# Nanobody swaps against an Ig-like domain-containing protein

The target is an Ig-like domain-containing protein from Papilionoidea.

Target sequence: MRLNKPQIRIVTSAITGHGTFNKHLFTIGVTDSPLCRACMGEEETAAHVLLKCPEVATYRAKHLGTPGSLSEVACNIKGLLSFFGEISWLE

Starting nanobody, numbered sequentially along the chain: QVQLVESGGGLVQAGGSLRLSCAASGSTISYYNTGWYRQAPGKQRDFLAVIYDYGGIRYADSVKGRFTISRDNAKNTAYLQMNSLKVEDTAVYYCAAAAIRGPYGPYWGQGTQVTVSS

Backbone model:
Amino acid sequence: MRLNKPQIRIVTSAITGHGTFNKHLFTIGVTDSPLCRACMGEEETAAHVLLKCPEVATYRAKHLGTPGSLSEVACNIKGLLSFFGEISWLE
Amino acid sequence: QVQLVESGGGLVQAGGSLRLSCAASGSTISYYNTGWYRQAPGKQRDFLAVIYDYGGIRYADSVKGRFTISRDNAKNTAYLQMNSLKVEDTAVYYCAAAAIRGPYGPYWGQGTQVTVSS
Repeated sequence: MRLNKPQIRIVTSAITGHGTFNKHLFTIGVTDSPLCRACMGEEETAAHVLLKCPEVATYRAKHLGTPGSLSEVACNIKGLLSFFGEISWLE
Repeated sequence: QVQLVESGGGLVQAGGSLRLSCAASGSTISYYNTGWYRQAPGKQRDFLAVIYDYGGIRYADSVKGRFTISRDNAKNTAYLQMNSLKVEDTAVYYCAAAAIRGPYGPYWGQGTQVTVSS
């Protein structure tokens, strides 16, 4: 599978827990809030979005199943890209 | 992109009520998930309530039953009705808006002070 720069960025972010998630961006001073853009009630981390966030749960189930860890997600790059594509985070 | 301005804060006695407003400009409020938060001096900013773009609502357990979030799309404004106020509700109250699809946000208002006296 060939990935473009946005796809590489989001896949790398999901695997490392860094990158485009608001908790990380807040920690390094890029954004002024760590808040999850989907649920508005928890910090936006890779673990929150990919494993726990209820407001993307339907999209997660459709594309990723019920992963128990970020390691499981890392083994499913196609599902990860489909997930972020549907919620428009690849743009 | 969207700008938010909170209003309606002030001094109120314990047991009293206030309604806070979050007026949006530059974009339509119903495109966003809109939440209310508060921050007391020396404390972290606490989640209170959210109304989602599709209309679903969620509350923090600490305010469930006392606070009500709502949205008036014709006025492009979200509200937080606060009843049975307690001294521990004293804080600066903030609204925030975010969309799953871009622009992402969250976008924050400047805050409005609520002071509850005993």

All structures and binding effects here are computed predictions, not measurements.

Design 1. T34S, A96V and A97I replace three binder residues that only graze target M40. The design scores far below the starting nanobody, and no reliable pose emerges. Two swaps add branched bulk, which may crowd this region, though their effects cannot be separated.

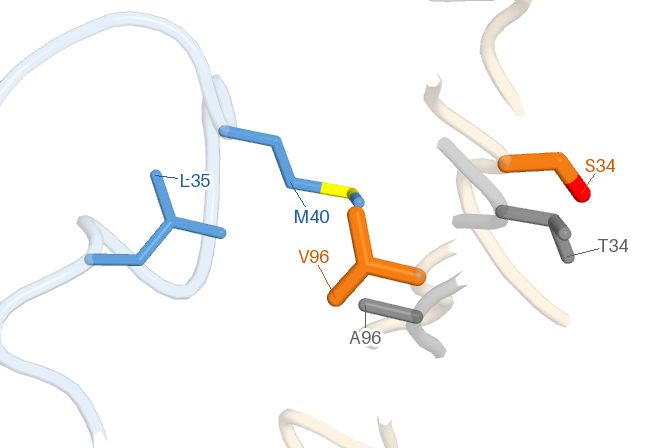
A96V and T34S near target L35 and M40, with old side chains in gray, new ones in orange and target residues in blue. Here and below, any dashes link polar atoms that lie close in one sampled model; the text follows the consensus of the predictions, so the two can differ.

Design 2. I100Y and P103A change the CDR3 loop. I100 packs against target A38 and I87 and hydrogen-bonds through its backbone to target W89, while P103 has no lasting contact. Predicted binding is essentially unchanged, so the starting nanobody stays. Y100 adds contacts with target R37 and V56, and A103 reaches target R37 and W89, but binder R101 leaves target S88. More contacts need not mean a better design.

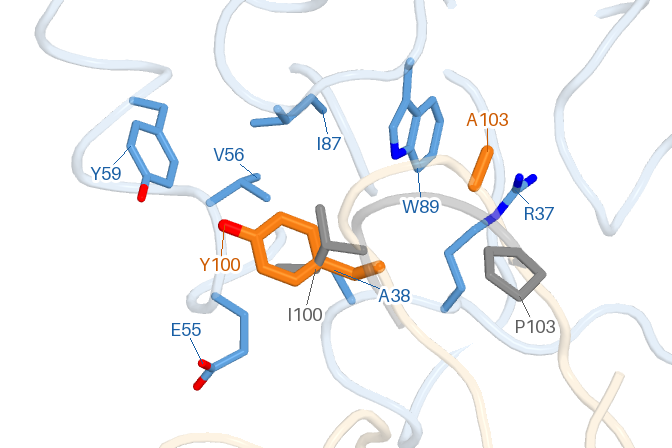
I100Y and P103A with target R37, A38, V56, I87 and W89.

Design 3. Y52E and Y54H replace two CDR2 tyrosines. Y52 hydrogen-bonds to the backbone of target C39 and rests against C39 and E55; Y54 hydrogen-bonds to that same E55. The modelled interaction gets much weaker, with no dependable pose. Losing both tyrosines and putting an acid near the target's glutamate are plausible causes.

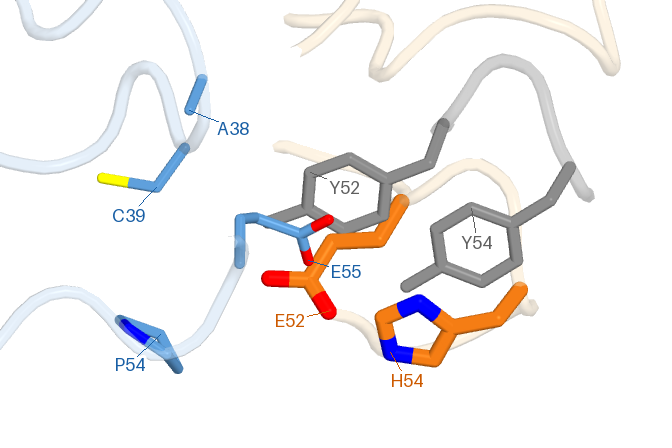
Y52E and Y54H beside target C39 and E55.

Design 4. Y52K and G105S replace the tyrosine on target C39 and E55 and a glycine that brushes target N22. The pair is predicted to weaken binding greatly, and the pose is uncertain. Designs with either charge at 52 have now lost, suggesting that the ring and hydroxyl matter, although each had a second swap.

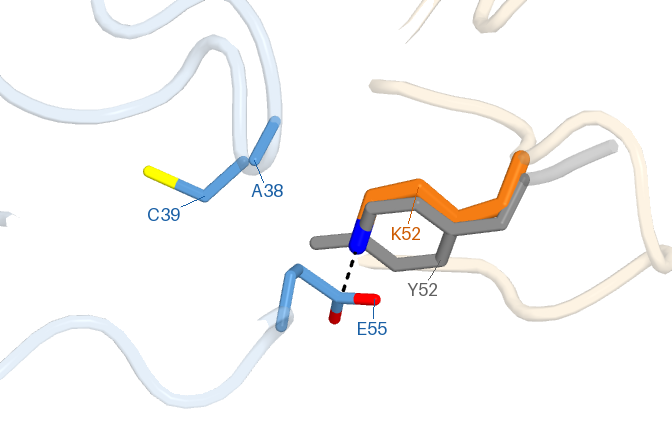
Y52K with target A38, C39 and E55.

Design 5. V50L and A97M lengthen two binder side chains: V50 packs against target M40, and A97 just reaches it. This design scores below the best design so far and has no convincing placement. Hydrophobic groups usually suit methionine, so limited room may be the problem.

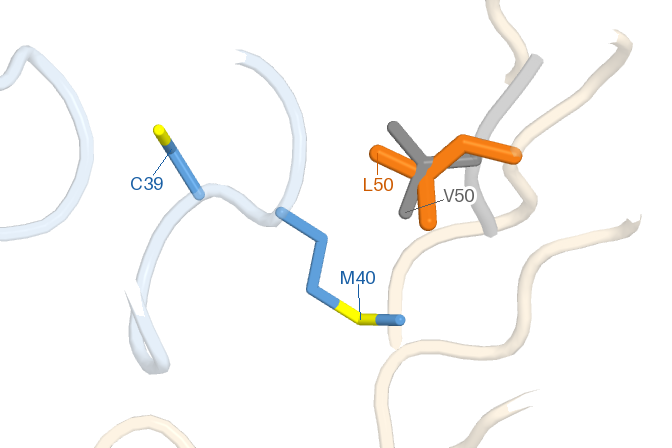
V50L near target C39 and M40.

Design 6. A98T and A99V add branching in CDR3, where A98 lies against target R37 and M40 and A99 grazes that arginine. Binding is predicted to be far weaker, with no settled pose. Branching close to the backbone could hinder the loop's approach.

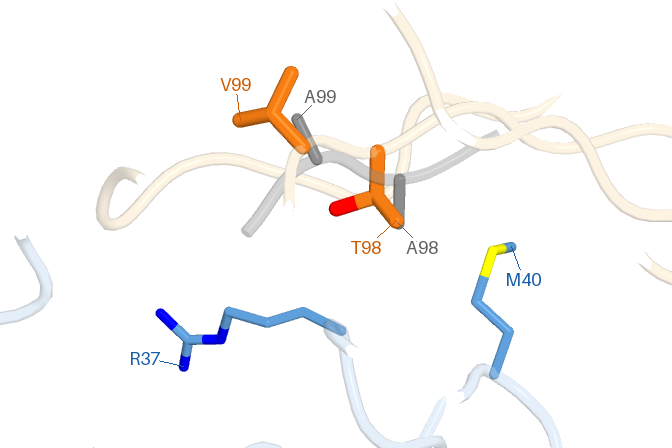
A98T and A99V with target R37 and M40.

Design 7. A96D and A98E put acids in place of an alanine skimming target M40 and another lying on target R37 and M40. The design scores far below the best design so far and cannot be placed reliably. An acid might pair with arginine, but burying charge beside methionine probably costs more.

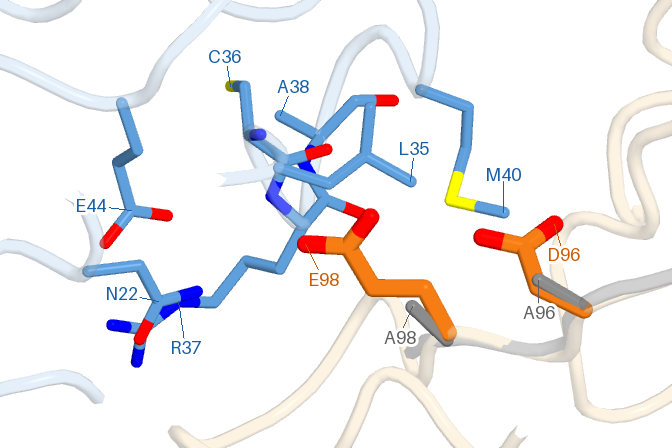
A98E and A96D laid onto the earlier design's pose, near target R37 and M40.

Design 8. The swaps are G35W, R58M and R101N. Binder G35 grazes target M40, R58 hydrogen-bonds to the backbone of target C39, and R101 rests on target S88. The modelled interaction weakens sharply, leaving no trustworthy pose. Tryptophan may not fit in a glycine's space, though two arginines disappear as well.

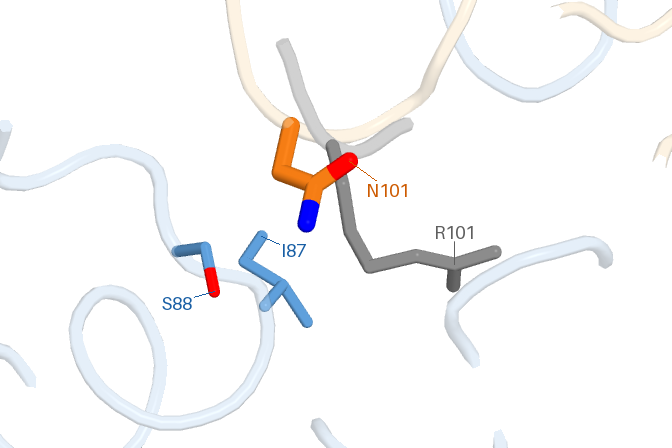
R101N beside target I87 and S88.

Design 9. G35R and R58E change the glycine by target M40 and the arginine bonded to the backbone of target C39. This design is predicted to bind far more weakly, and its placement is unresolved. Arginine may crowd position 35, while glutamate cannot donate the hydrogen bond that R58 does.

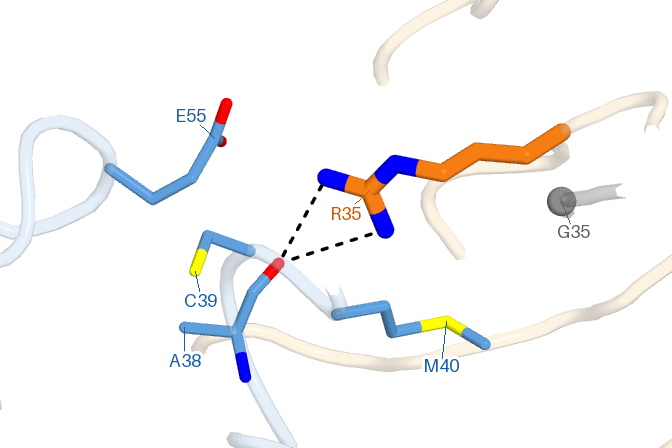
G35R near target C39, M40 and E55.

Design 10. V50N makes the binder's contact with target M40 polar, and R101K keeps a positive charge by target S88. Together they are predicted to weaken binding greatly, and no clear pose results. Asparagine is probably a poor partner for methionine, but the lysine may contribute.

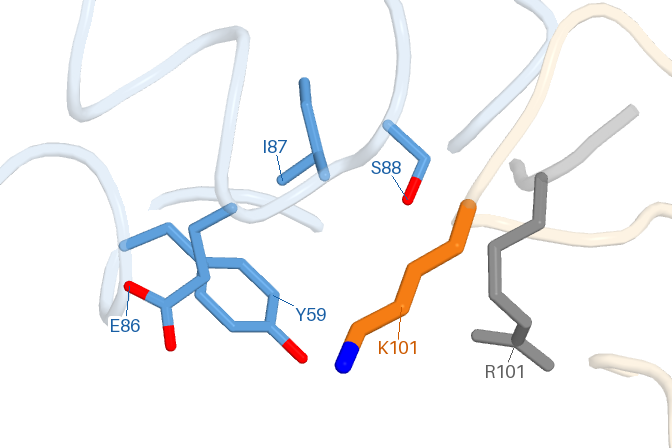
R101K with target E86, I87 and S88.

Design 11. A99M enlarges a residue that grazes target R37, and Y104S shrinks one that packs against it. The design scores above the starting nanobody and becomes the best design so far. Both new side chains touch R37 only lightly. Binder G102 gains backbone hydrogen bonds to target I87 and W89, and I100 reaches target E55, while binder N33, R58 and R101 each lose a contact. The benefit may come from CDR3 settling differently.

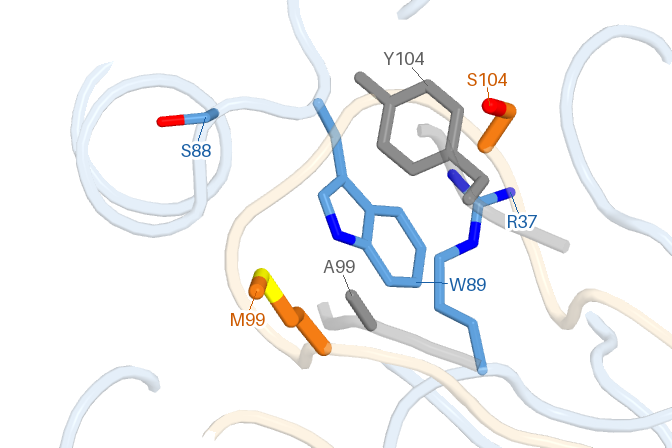
Y104S and A99M with target R37, S88 and W89.

Design 12. I100Y and R101Y are made with M99 and S104 in place. I100 now packs against target A38 and E55 and holds target W89 through its backbone; R101 bonds to the backbone of target E86 and rests on I87. The modelled interaction gets much weaker, without a reliable pose. Position 100 accepted tyrosine in design 2, so R101Y, the pairing or the altered loop may be responsible.

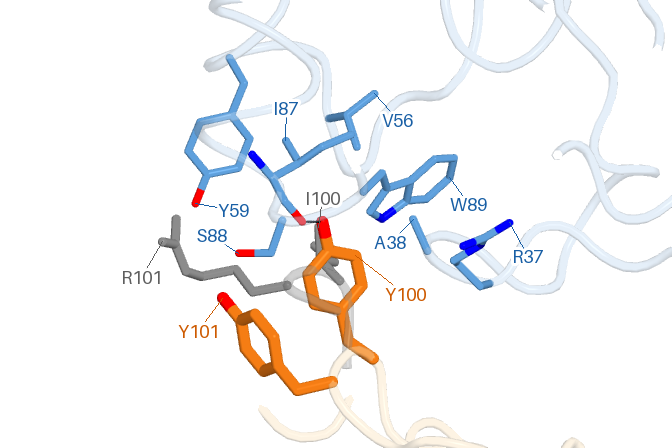
I100Y and R101Y with target A38, Y59, I87 and S88.

Design 13. G35A and G105Y give side chains to two binder glycines, one grazing target M40 and the other now hydrogen-bonded through its backbone to target N22. The result scores far below the best design so far, with an uncertain pose. Either site may need glycine's small size or backbone freedom.

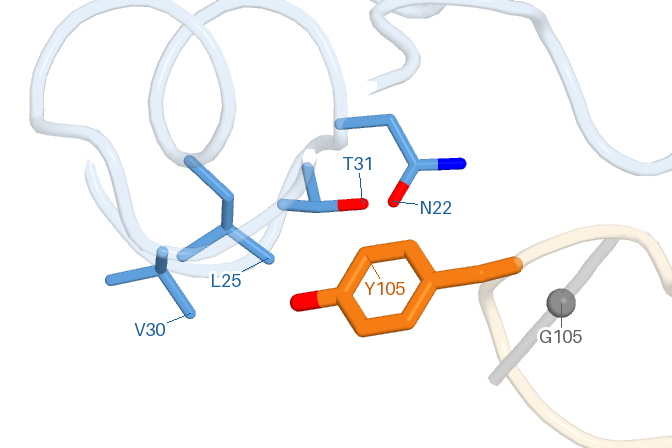
G105Y near target N22, L25, V30 and T31.

Design 14. V50F, A98E and P106W enlarge three binder residues that pack on target M40; A98 also meets target R37, and P106 target L35. Predicted binding falls steeply, and no dependable pose remains. Crowding around the methionine is a likely explanation.

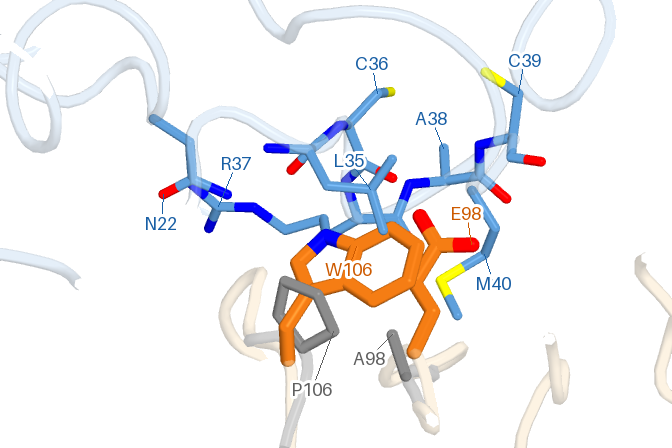
P106W and A98E laid onto the earlier design's pose, near target L35, R37 and M40.

Design 15. A98G removes the methyl group lying on target R37 and M40. P103A replaces a proline that now packs against target E91 and bonds through its backbone to R37. This design is predicted to bind much more tightly and becomes the best design so far. G98 makes only light contact, and A103 keeps the backbone bond. Binder M99 gains a backbone-to-backbone bond with target R37, I100 reaches target Y59, and R101 packs on target E86. Less bulk and more flexibility may let the loop seat more closely, though neither swap is tested alone.

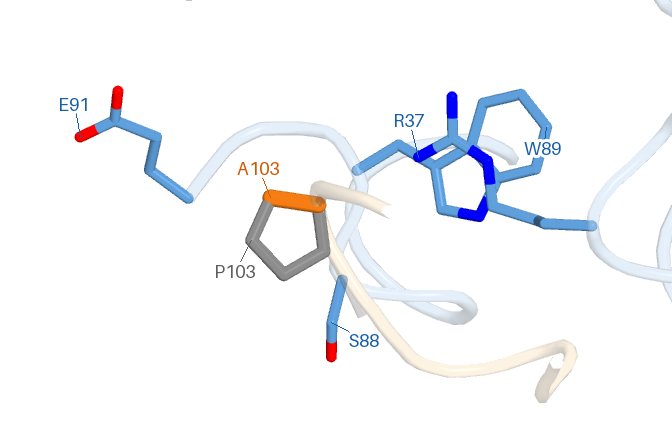
P103A with target R37, S88, W89 and E91.

Design 16. R58E and S104F replace binder residues with only light contacts, R58 with target C39 and G41, and S104 with target R37. The modelled interaction gets far weaker. E58 has no lasting partner, and F104 still only grazes R37. Binder F47, V50 and Y52 lose contacts along target C39 to G41, perhaps because nearby target E42 repels the new acid.

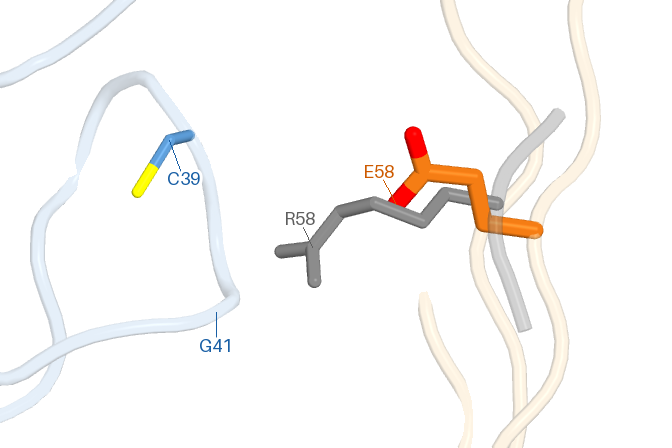
R58E beside target C39 and G41.

Design 17. The swaps are G35S, Y54S and R101S. Binder G35 skims target M40, Y54 bonds to target E55, and R101 now forms a salt bridge with target E86 and packs on I87. The design scores far below the best design so far. S35 gains a hydrogen bond to the M40 backbone, but S54 loses contact and S101 keeps little. Binder D53 also ends up near the like-charged target E55. These costs probably outweigh the new bond.

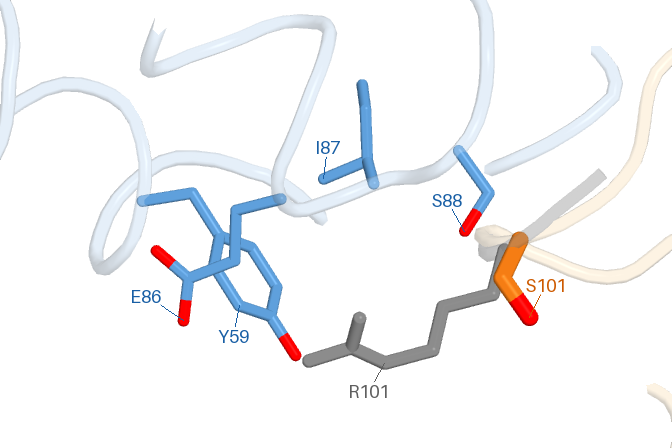
R101S with target E86, I87 and S88.

Design 18. Y54D, G98S and P106I change the tyrosine bonded to target E55, the glycine grazing target R37 and M40, and the proline lying across target L35, R37 and M40. The three are predicted to weaken binding. D54 makes no lasting contact, and I106 misses M40. S98 bonds to the R37 backbone, but binder M99 and G102 lose their bonds to it, so even a small side chain at 98 may displace the loop.

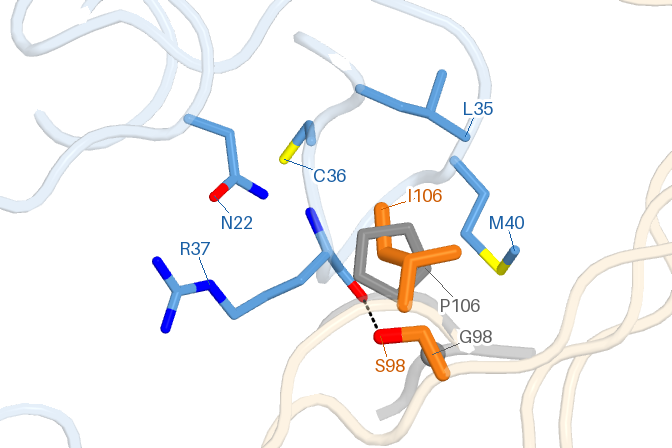
P106I and G98S with target L35, R37 and M40.

Design 19. D53S, I100Y and R101Y are made together. D53 has no lasting target contact, I100 packs against target A38, E55, Y59 and I87, and R101 holds the salt bridge to target E86. The modelled interaction gets stronger, and the swaps are kept. Y100 hydrogen-bonds to target Y59, Y101 to target S88, and both pack on I87. S53 stays out of contact, but binder N33 now bonds to target E55 and R58 forms a salt bridge with target E42, while V50 leaves target M40. The same tyrosines scored far lower in design 12, so their value seems to depend on context: G98 and A103 may make room, or removing D53 may ease repulsion from E55.

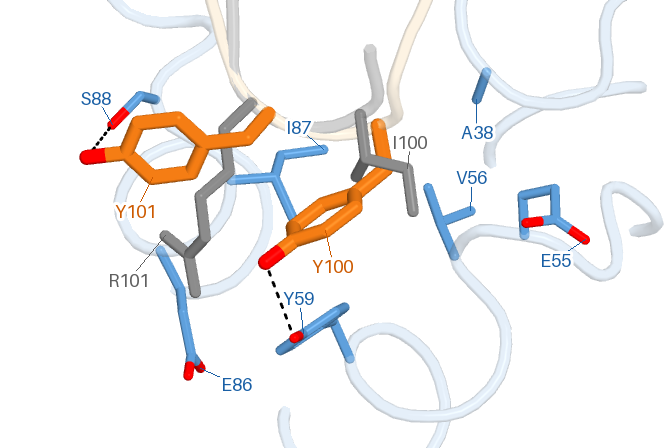
I100Y and R101Y with target Y59, E86, I87 and S88.

Design 19 is the best overall. It carries D53S, A98G, A99M, I100Y, R101Y, P103A and Y104S, scores far above the starting nanobody, and has a confidently predicted interface.

Final sequence: QVQLVESGGGLVQAGGSLRLSCAASGSTISYYNTGWYRQAPGKQRDFLAVIYSYGGIRYADSVKGRFTISRDNAKNTAYLQMNSLKVEDTAVYYCAAGMYYGASGPYWGQGTQVTVSS

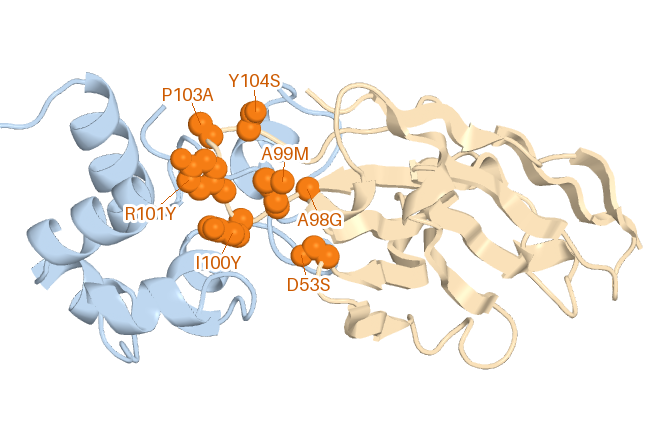
The final complex, with the target in pale blue, the binder in pale orange and side chains that differ from the start as orange spheres.

The predictions favor a binder that leaves room around target R37 and M40 and bonds to the target's exposed backbone. That means glycine at binder positions 35 and 98, alanine at 96 and 97, and valine at 50, with binder Y37, P106 and W108 covering target L35. In CDR3, the backbones of M99, G102, A103 and G105 supply hydrogen bonds to target N22, R37 and I87 to W89, and small residues at 102 to 105 appear to suit this arrangement. Tyrosines at 100 and 101 fit target Y59, I87 and S88, but are favored together only alongside S53, G98 and A103.

Target E55 and E42 appear to want hydrogen-bond donors or positive charge, supplied by binder N33, Y54 and R58, while binder Y52 packs on target C39 and bonds to its backbone. The predictions disfavor acids at binder positions 52, 54, 58, 96 and 98, loss of the CDR2 tyrosines, and added bulk around target M40. Since every design combines swaps, these preferences are firmer as patterns than as claims about single residues.